# A nanobody against 5-formyltetrahydrofolate cyclo-ligase

The target is 5-formyltetrahydrofolate cyclo-ligase, an enzyme of folate metabolism, from Desulfonatronum.

Target sequence: MDKAALRRGLRVRREASAAAPAVHELIHHQVRGLPEWARILGGSRTVLVYLPLPGEVDTWPLIRELWGRGARTLAPCCCPERSGEMDFLEFQSADELVPGRYDILEPDRQICRLCAPRDADAVLVPALAFDRDGYRLGFGGGYYDRLLSRLDPHILAIGLTFHDTLLDRLPREAHDQPVRVVCTERETIRPQR

Its site combines a helical stretch from Ala5 to Ala16, rich in charged residues, with nearby loops carrying Leu53, Pro54, Glu56, Tyr102 and Phe139. The binder is a 119-residue nanobody.

Starting design: QVKLQESGGGLVQPGGSLRLSCASSVPISRFDINGWYRQAPGKQRELVAGISSEGFTVYADSVKGRFTISRDDAKNTVFLQMNSLTTEDTAVYYCNANGYVGRIITRYWGQGTQVTVSS

Modelled complex:
Amino acid sequence: MDKAALRRGLRVRREASAAAPAVHELIHHQVRGLPEWARILGGSRTVLVYLPLPGEVDTWPLIRELWGRGARTLAPCCCPERSGEMDFLEFQSADELVPGRYDILEPDRQICRLCAPRDADAVLVPALAFDRDGYRLGFGGGYYDRLLSRLDPHILAIGLTFHDTLLDRLPREAHDQPVRVVCTERETIRPQR
Amino acid sequence: QVKLQESGGGLVQPGGSLRLSCASSVPISRFDINGWYRQAPGKQRELVAGISSEGFTVYADSVKGRFTISRDDAKNTVFLQMNSLTTEDTAVYYCNANGYVGRIITRYWGQGTQVTVSS
Repeated sequence: MDKAALRRGLRVRREASAAAPAVHELIHHQVRGLPEWARILGGSRTVLVYLPLPGEVDTWPLIRELWGRGARTLAPCCCPERSGEMDFLEFQSADELVPGRYDILEPDRQICRLCAPRDADAVLVPALAFDRDGYRLGFGGGYYDRLLSRLDPHILAIGLTFHDTLLDRLPREAHDQPVRVVCTERETIRPQR
Repeated sequence: QVKLQESGGGLVQPGGSLRLSCASSVPISRFDINGWYRQAPGKQRELVAGISSEGFTVYADSVKGRFTISRDDAKNTVFLQMNSLTTEDTAVYYCNANGYVGRIITRYWGQGTQVTVSS
């Protein structure tokens, strides 16, 4: 099965979970159970977040919690000059978001500060699927593969996916980097590899 | 312009069966996912079943074992076979098609067809 067919199957598998608010709440509970998350909330920390699209794990409750505890959040913004690249901008409220490319919300470049992603203490990582070794199948653009390759290997990379899109093993390439933690609505996985 | 048209709804007794059809004005092979949602009065629209172009399927827990989604690409039609119906299945059923460009979903919806399960 090629990756395109695998992605289509996984998109179908996640539809029921993505539509259920209780599933997202259970995922948030798993994240809040991480000792590393408690340390982020206890200090002035910086977290790279993604702004969720339909079908993705909803990060908004986690983002609001980070703000309530004084953490900084950086969100991706499409680079207008280079296809396939992301800038990260600090934002402090939903009011600072504007429609960007393809009407996807992104931080307003006129009011939000451009920040280097390596300043972050943690990153929330979306994917279409994760496996139990912490590898992911993305959406085909390579954005998070490039991001993770440039970050400190010790950064707390937290993968968010649904139980139905957590697989035993995904196809992988030699230079793929796994995330350190994967959270689903049923479990938290800390891969040993 | 993509148009989706549902048919096959109606009134049925508990324990009965219905087959819903969704005709597409364009080849259904253009979409990544075709599916069915339903909405009962006062409730949010919920997924019933989905099918990929490769035939991979998903079902809501409430319909597993009773409902079967299928597709006929030559006829540009997606079907939902509904067996062992209960009053809890009463809803407007909507045909749905999704296309993906990376993370972006474009969703297309039919007008809906009423299914009523009643004595």

Numbering runs sequentially along each chain and follows no antibody scheme. All structures and outcomes here are computed, and no affinity has been measured. Each variant makes one change to the working design, the best binder so far, and is compared with it.

## CDR2 against the helix

The binder's Phe56 rests on the target's Gly9, Val12 and Arg13. What does Phe56Val do to affinity?

Prediction: Affinity increases greatly, and this becomes the working design. Valine keeps Gly9 and Val12 but gives up Arg13, and the binder's Ser53 loses its hydrogen bond to target Arg8. A compact side chain may simply sit better against the helix.

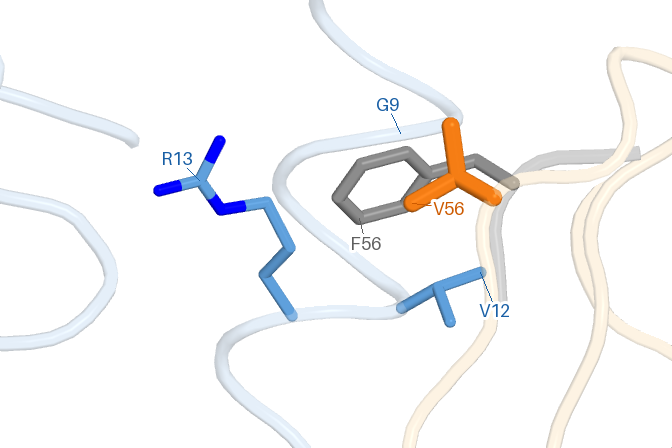
Phe56Val beside target Gly9, Val12 and Arg13, with the old side chain gray, the new one orange and target residues blue. Here and below, any dashes link polar atoms that lie close in one sampled model; only those that persist from model to model count as bonds in the text.

Nearby, the binder's Ser52 lies against target Arg8. Does Ser52Asn help or hurt?

Prediction: Neither, so serine stays. Asparagine touches target Val12 instead, while binder Asp32 loses target Arg8 and Arg11, and binder Glu54 loses target Ala5. These contacts seem to tolerate some rearrangement.

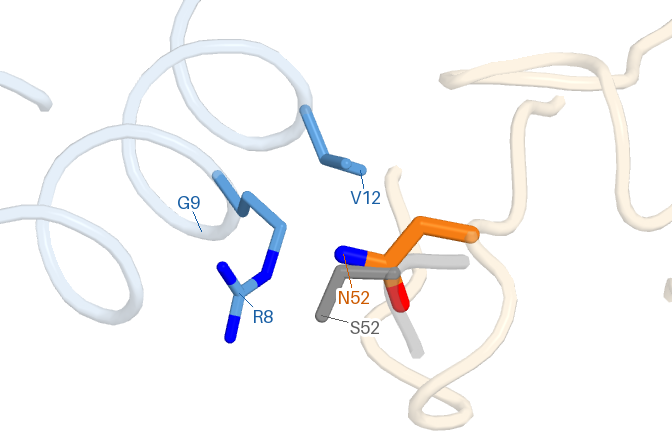
Ser52Asn with target Arg8, Gly9 and Val12.

## The three CDRs around the site

In CDR3, Ile105 leans on the target's Pro54. Does the Ile105Tyr variant gain or lose affinity?

Prediction: It loses a great deal, and we keep isoleucine. Tyrosine reaches target Leu53 as well as Pro54, but the nanobody shifts. Its framework Tyr37 now hydrogen-bonds to the backbone of target Glu15 instead of the side chain, and its Leu47 leaves that glutamate. Accommodating the ring probably disturbs the fit elsewhere.

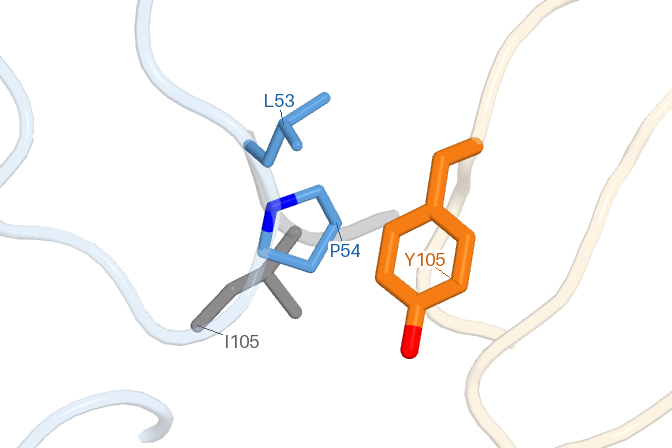
Ile105Tyr with target Leu53 and Pro54, the old binder overlaid on the new pose.

Ile33 in CDR1 sits against the target's Arg11 and Val12. Does Ile33Glu cost us anything in binding?

Prediction: Yes, heavily, and the change is dropped. The model cannot place this variant reliably, so there are no new contacts to read. Despite the neighboring arginine, a charge may be a poor substitute for greasy packing against Val12, especially with target Glu15 close by.

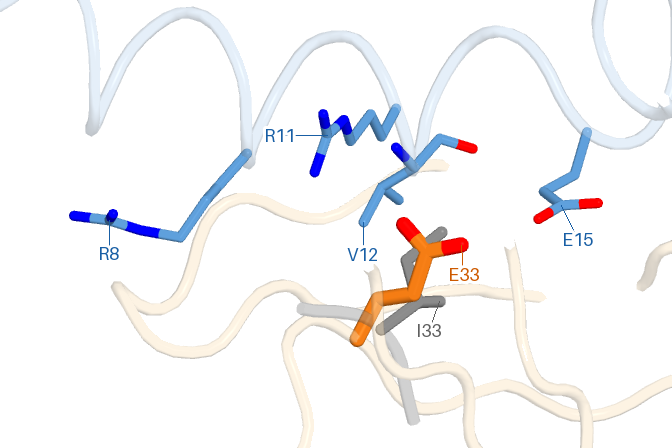
Ile33Glu with target Arg8, Arg11, Val12 and Glu15.

The binder's Glu54 touches target Ala5 and forms a salt bridge with Arg8. With Glu54Ala, is binding increased, decreased or unchanged?

Prediction: Sharply decreased, so glutamate stays. Alanine only grazes Arg8, and binder Asp32 also loses contact with that arginine. Binder Ser52 picks up target Val12, but this apparently cannot make up for the missing charge pair.

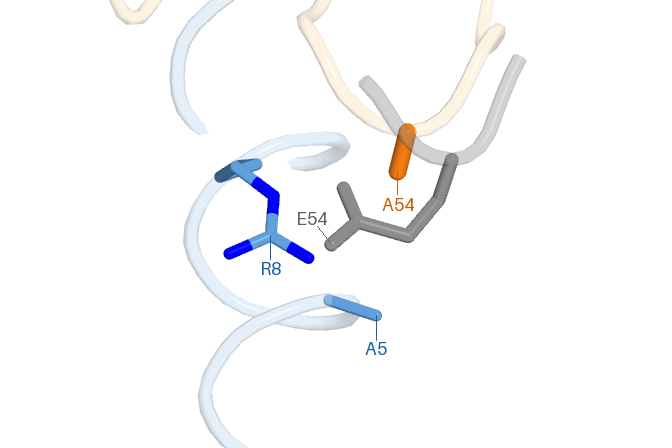
Glu54Ala with target Ala5 and Arg8.

## CDR3 at target Glu56

The binder's Arg103 forms a salt bridge with target Glu56, hydrogen-bonds to the backbone of Leu51, and lies along Leu53 and Phe139. If the binder carried Arg103Met, would binding get stronger?

Prediction: No, it would weaken greatly, and we keep arginine. No trustworthy binding arrangement emerges. Methionine offers a long, flexible chain but lacks the charged, hydrogen-bonding tip, which is probably what matters.

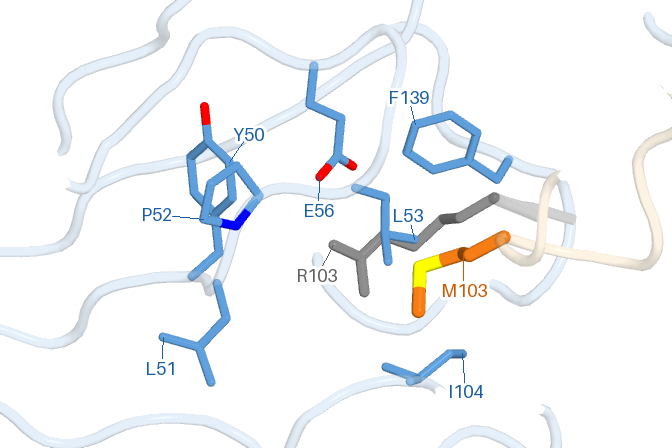
Arg103Met among target Tyr50, Leu51, Pro52, Leu53, Glu56, Ile104 and Phe139.

Tyrosine has both a ring for packing and a hydroxyl for hydrogen bonding. With the same arginine contacts at stake, how does Arg103Tyr affect affinity?

Prediction: Affinity falls steeply, and arginine again stays. This complex is also too uncertain to interpret. Both replacements are neutral, which suggests that the spot needs arginine's combination of reach, charge and hydrogen bonding.

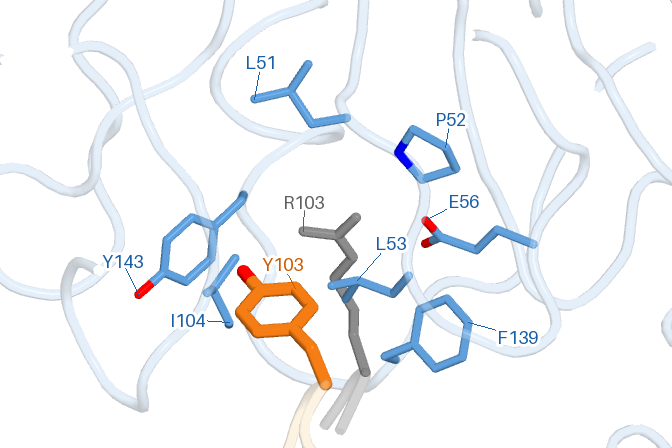
Arg103Tyr among target Leu51, Pro52, Leu53, Glu56, Ile104, Phe139 and Tyr143.

## From target Val12 to the loops

Val58 in CDR2 touches the target's Val12. Does Val58Thr help or hurt?

Prediction: Neither, and valine is retained. Threonine has nearly the same branched shape and makes the same contact, so shape may matter more here than strict hydrophobicity.

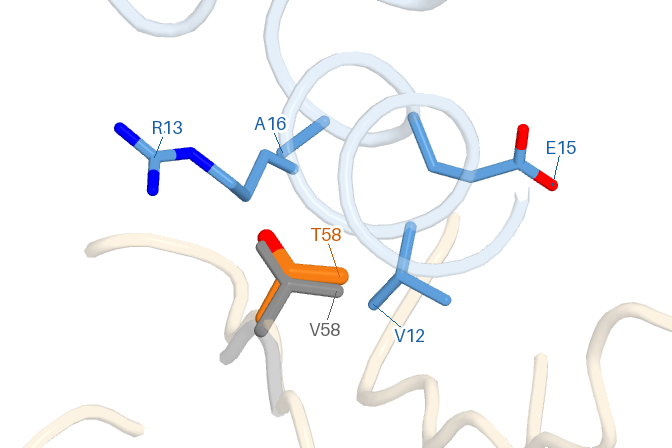
Val58Thr with target Val12, Arg13, Glu15 and Ala16.

Gly102 in CDR3 hydrogen-bonds through its backbone to target Arg11. Does the Gly102Leu variant gain or lose affinity?

Prediction: It loses substantially, so glycine stays. Leucine preserves the hydrogen bond and adds packing against target Phe139 and Gly140. The contacts do not explain the loss, though added contact evidently need not mean a better design.

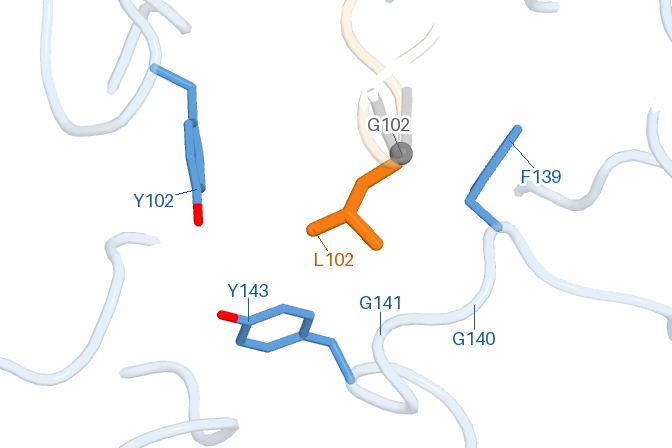
Gly102Leu with target Tyr102, Phe139, Gly140, Gly141 and Tyr143.

Return to the binder's Ile105, resting on target Pro54. Does Ile105Gln cost us anything?

Prediction: No, it gains binding, and glutamine joins the working design. It still touches Pro54, while binder Asn98 loses its hydrogen bond to target Glu15. No new contact accounts for the gain. Perhaps a flexible polar chain suits this spot better than either isoleucine or a bulky ring.

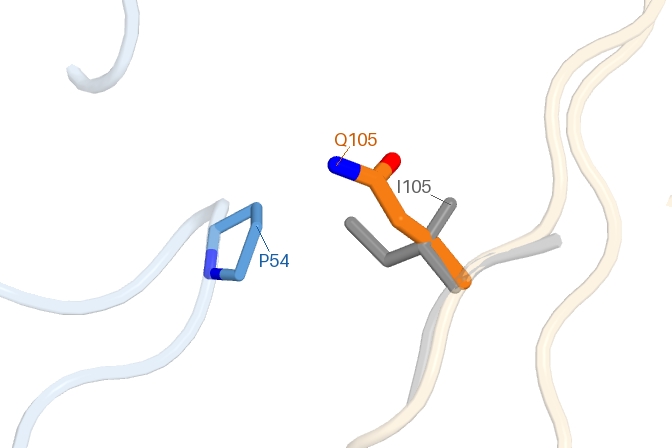
Ile105Gln beside target Pro54.

In the working design, Tyr100 lies against target Arg11 and hydrogen-bonds to Arg14. With Tyr100Asn, is binding increased, decreased or unchanged?

Prediction: Greatly decreased, and tyrosine stays. Asparagine touches Arg11 and even hydrogen-bonds to it, but no longer reaches Arg14. A small amide probably cannot replace the broad surface that a ring offers an arginine.

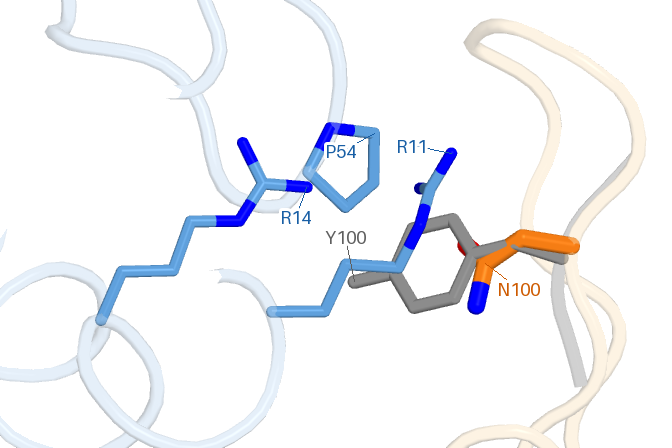
Tyr100Asn with target Arg11, Arg14 and Pro54.

The binder's Gly102 still makes its backbone hydrogen bond to target Arg11. Would Gly102Tyr make binding stronger?

Prediction: No, it would stay about the same, and we keep glycine. The bond survives, and the ring meets the target's own Tyr102, along with its Ile104, Phe139 and Tyr143. Size alone therefore cannot explain leucine's result. A flat ring may fit these aromatic neighbors just well enough to offset the loss of glycine's flexibility.

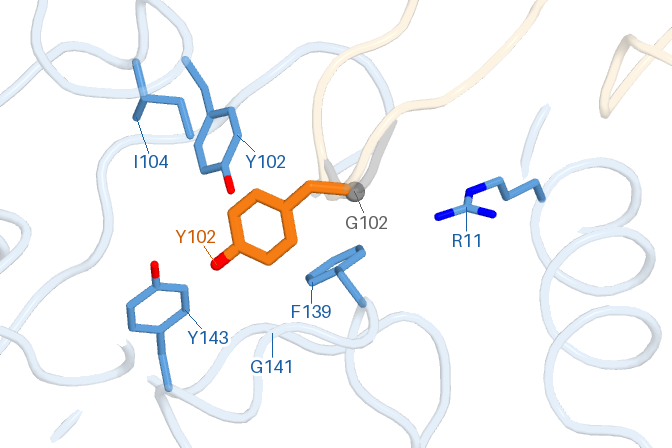
Gly102Tyr among target Arg11, Tyr102, Ile104, Phe139, Gly141 and Tyr143.

Consider again the binder's Tyr100, which engages target Arg11 and Arg14. What is the effect of Tyr100Lys on affinity?

Prediction: Affinity decreases sharply, and the change is dropped. Lysine leaves both arginines and merely brushes target Tyr102 and Asp103. The nanobody shifts, its Ile33 losing target Val12 and its Tyr37 losing the hydrogen bond to target Glu15. Charge repulsion may contribute, but the loss shared with asparagine points to the missing tyrosine ring.

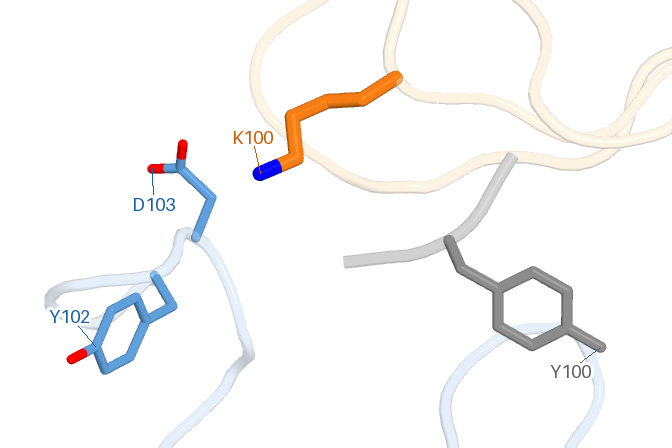
Tyr100Lys with target Tyr102 and Asp103, the old binder overlaid on the new pose.

## Along the helix from Gly9 to Glu15

The binder's Val56 sits on target Gly9 and Val12. Does Val56Leu help or hurt?

Prediction: It hurts badly, so valine stays. Leucine reaches target Arg13, as phenylalanine did, while binder Ser52 and Glu54 lose their packing on target Arg8 and Ala5, respectively. Both larger residues fare worse than valine, suggesting that extra length keeps CDR2 from settling against the helix.

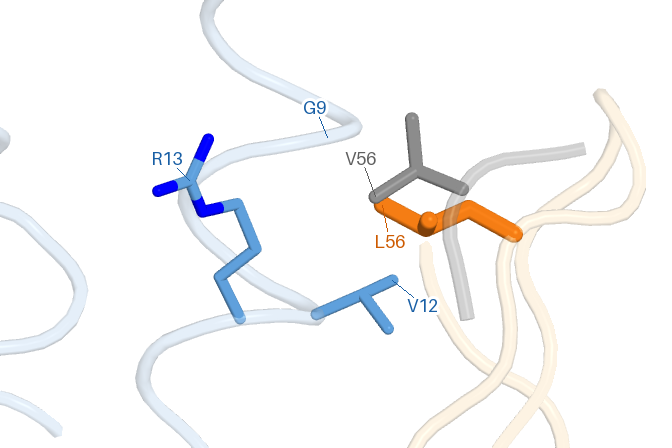
Val56Leu with target Gly9, Val12 and Arg13.

Asn98 in CDR3 now makes only glancing contact with target Glu15. Does the Asn98Lys variant gain or lose affinity?

Prediction: It gains affinity, and lysine is carried forward. Lysine packs against Glu15 and forms a salt bridge with it, while binder Arg107 gives up its own. Binder Ile33 also gains contact with Glu15, although binder Asp32 loses its salt bridge to target Arg11 and binder Gln105 leaves target Pro54. Lysine may be the better-placed partner for this glutamate.

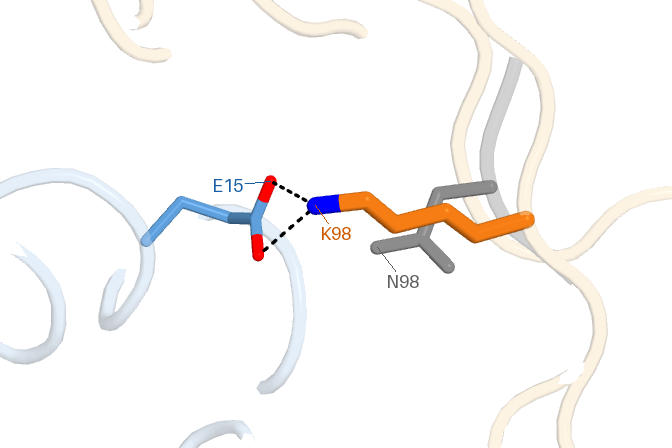
Asn98Lys beside target Glu15.

## The interface as a whole

The best design combines Phe56Val, Ile105Gln and Asn98Lys. It is predicted to bind far better than the starting nanobody, with a confidently modelled interface.

Final design: QVKLQESGGGLVQPGGSLRLSCASSVPISRFDINGWYRQAPGKQRELVAGISSEGVTVYADSVKGRFTISRDDAKNTVFLQMNSLTTEDTAVYYCNAKGYVGRIQTRYWGQGTQVTVSS

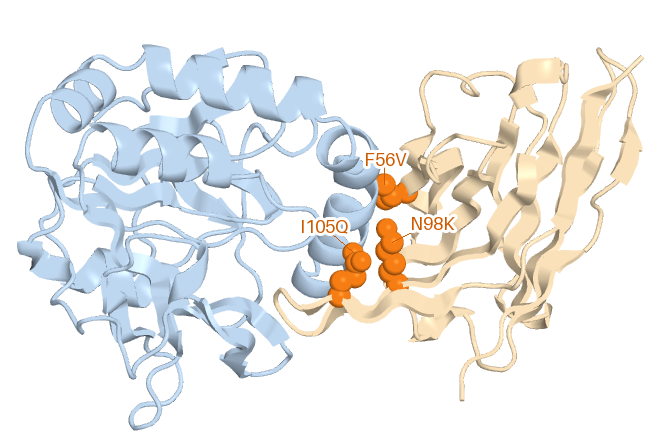
The final complex, with the target pale blue, the binder pale orange and the side chains that differ from the start as orange spheres.

What does this target want from a binder? The predictions favor three complementary charges: binder Glu54 for target Arg8, Lys98 for Glu15, and Arg103 for Glu56. Along the helix, they favor hydrophobic Ile33 against target Arg11 and Val12, compact Val56 over target Gly9 and Val12, and aromatic Tyr100 against target Arg11.

Elsewhere on the binder, they prefer glutamine at 105 and tolerate asparagine at 52, threonine at 58 and tyrosine at 102. They argue against a negative charge at 33, longer side chains at 56, leucine at 102 and tyrosine at 105, and against giving up Glu54, Tyr100 or Arg103. Across these variants, the predictions favor well-fitted shape and well-placed charge over simply touching more of the target.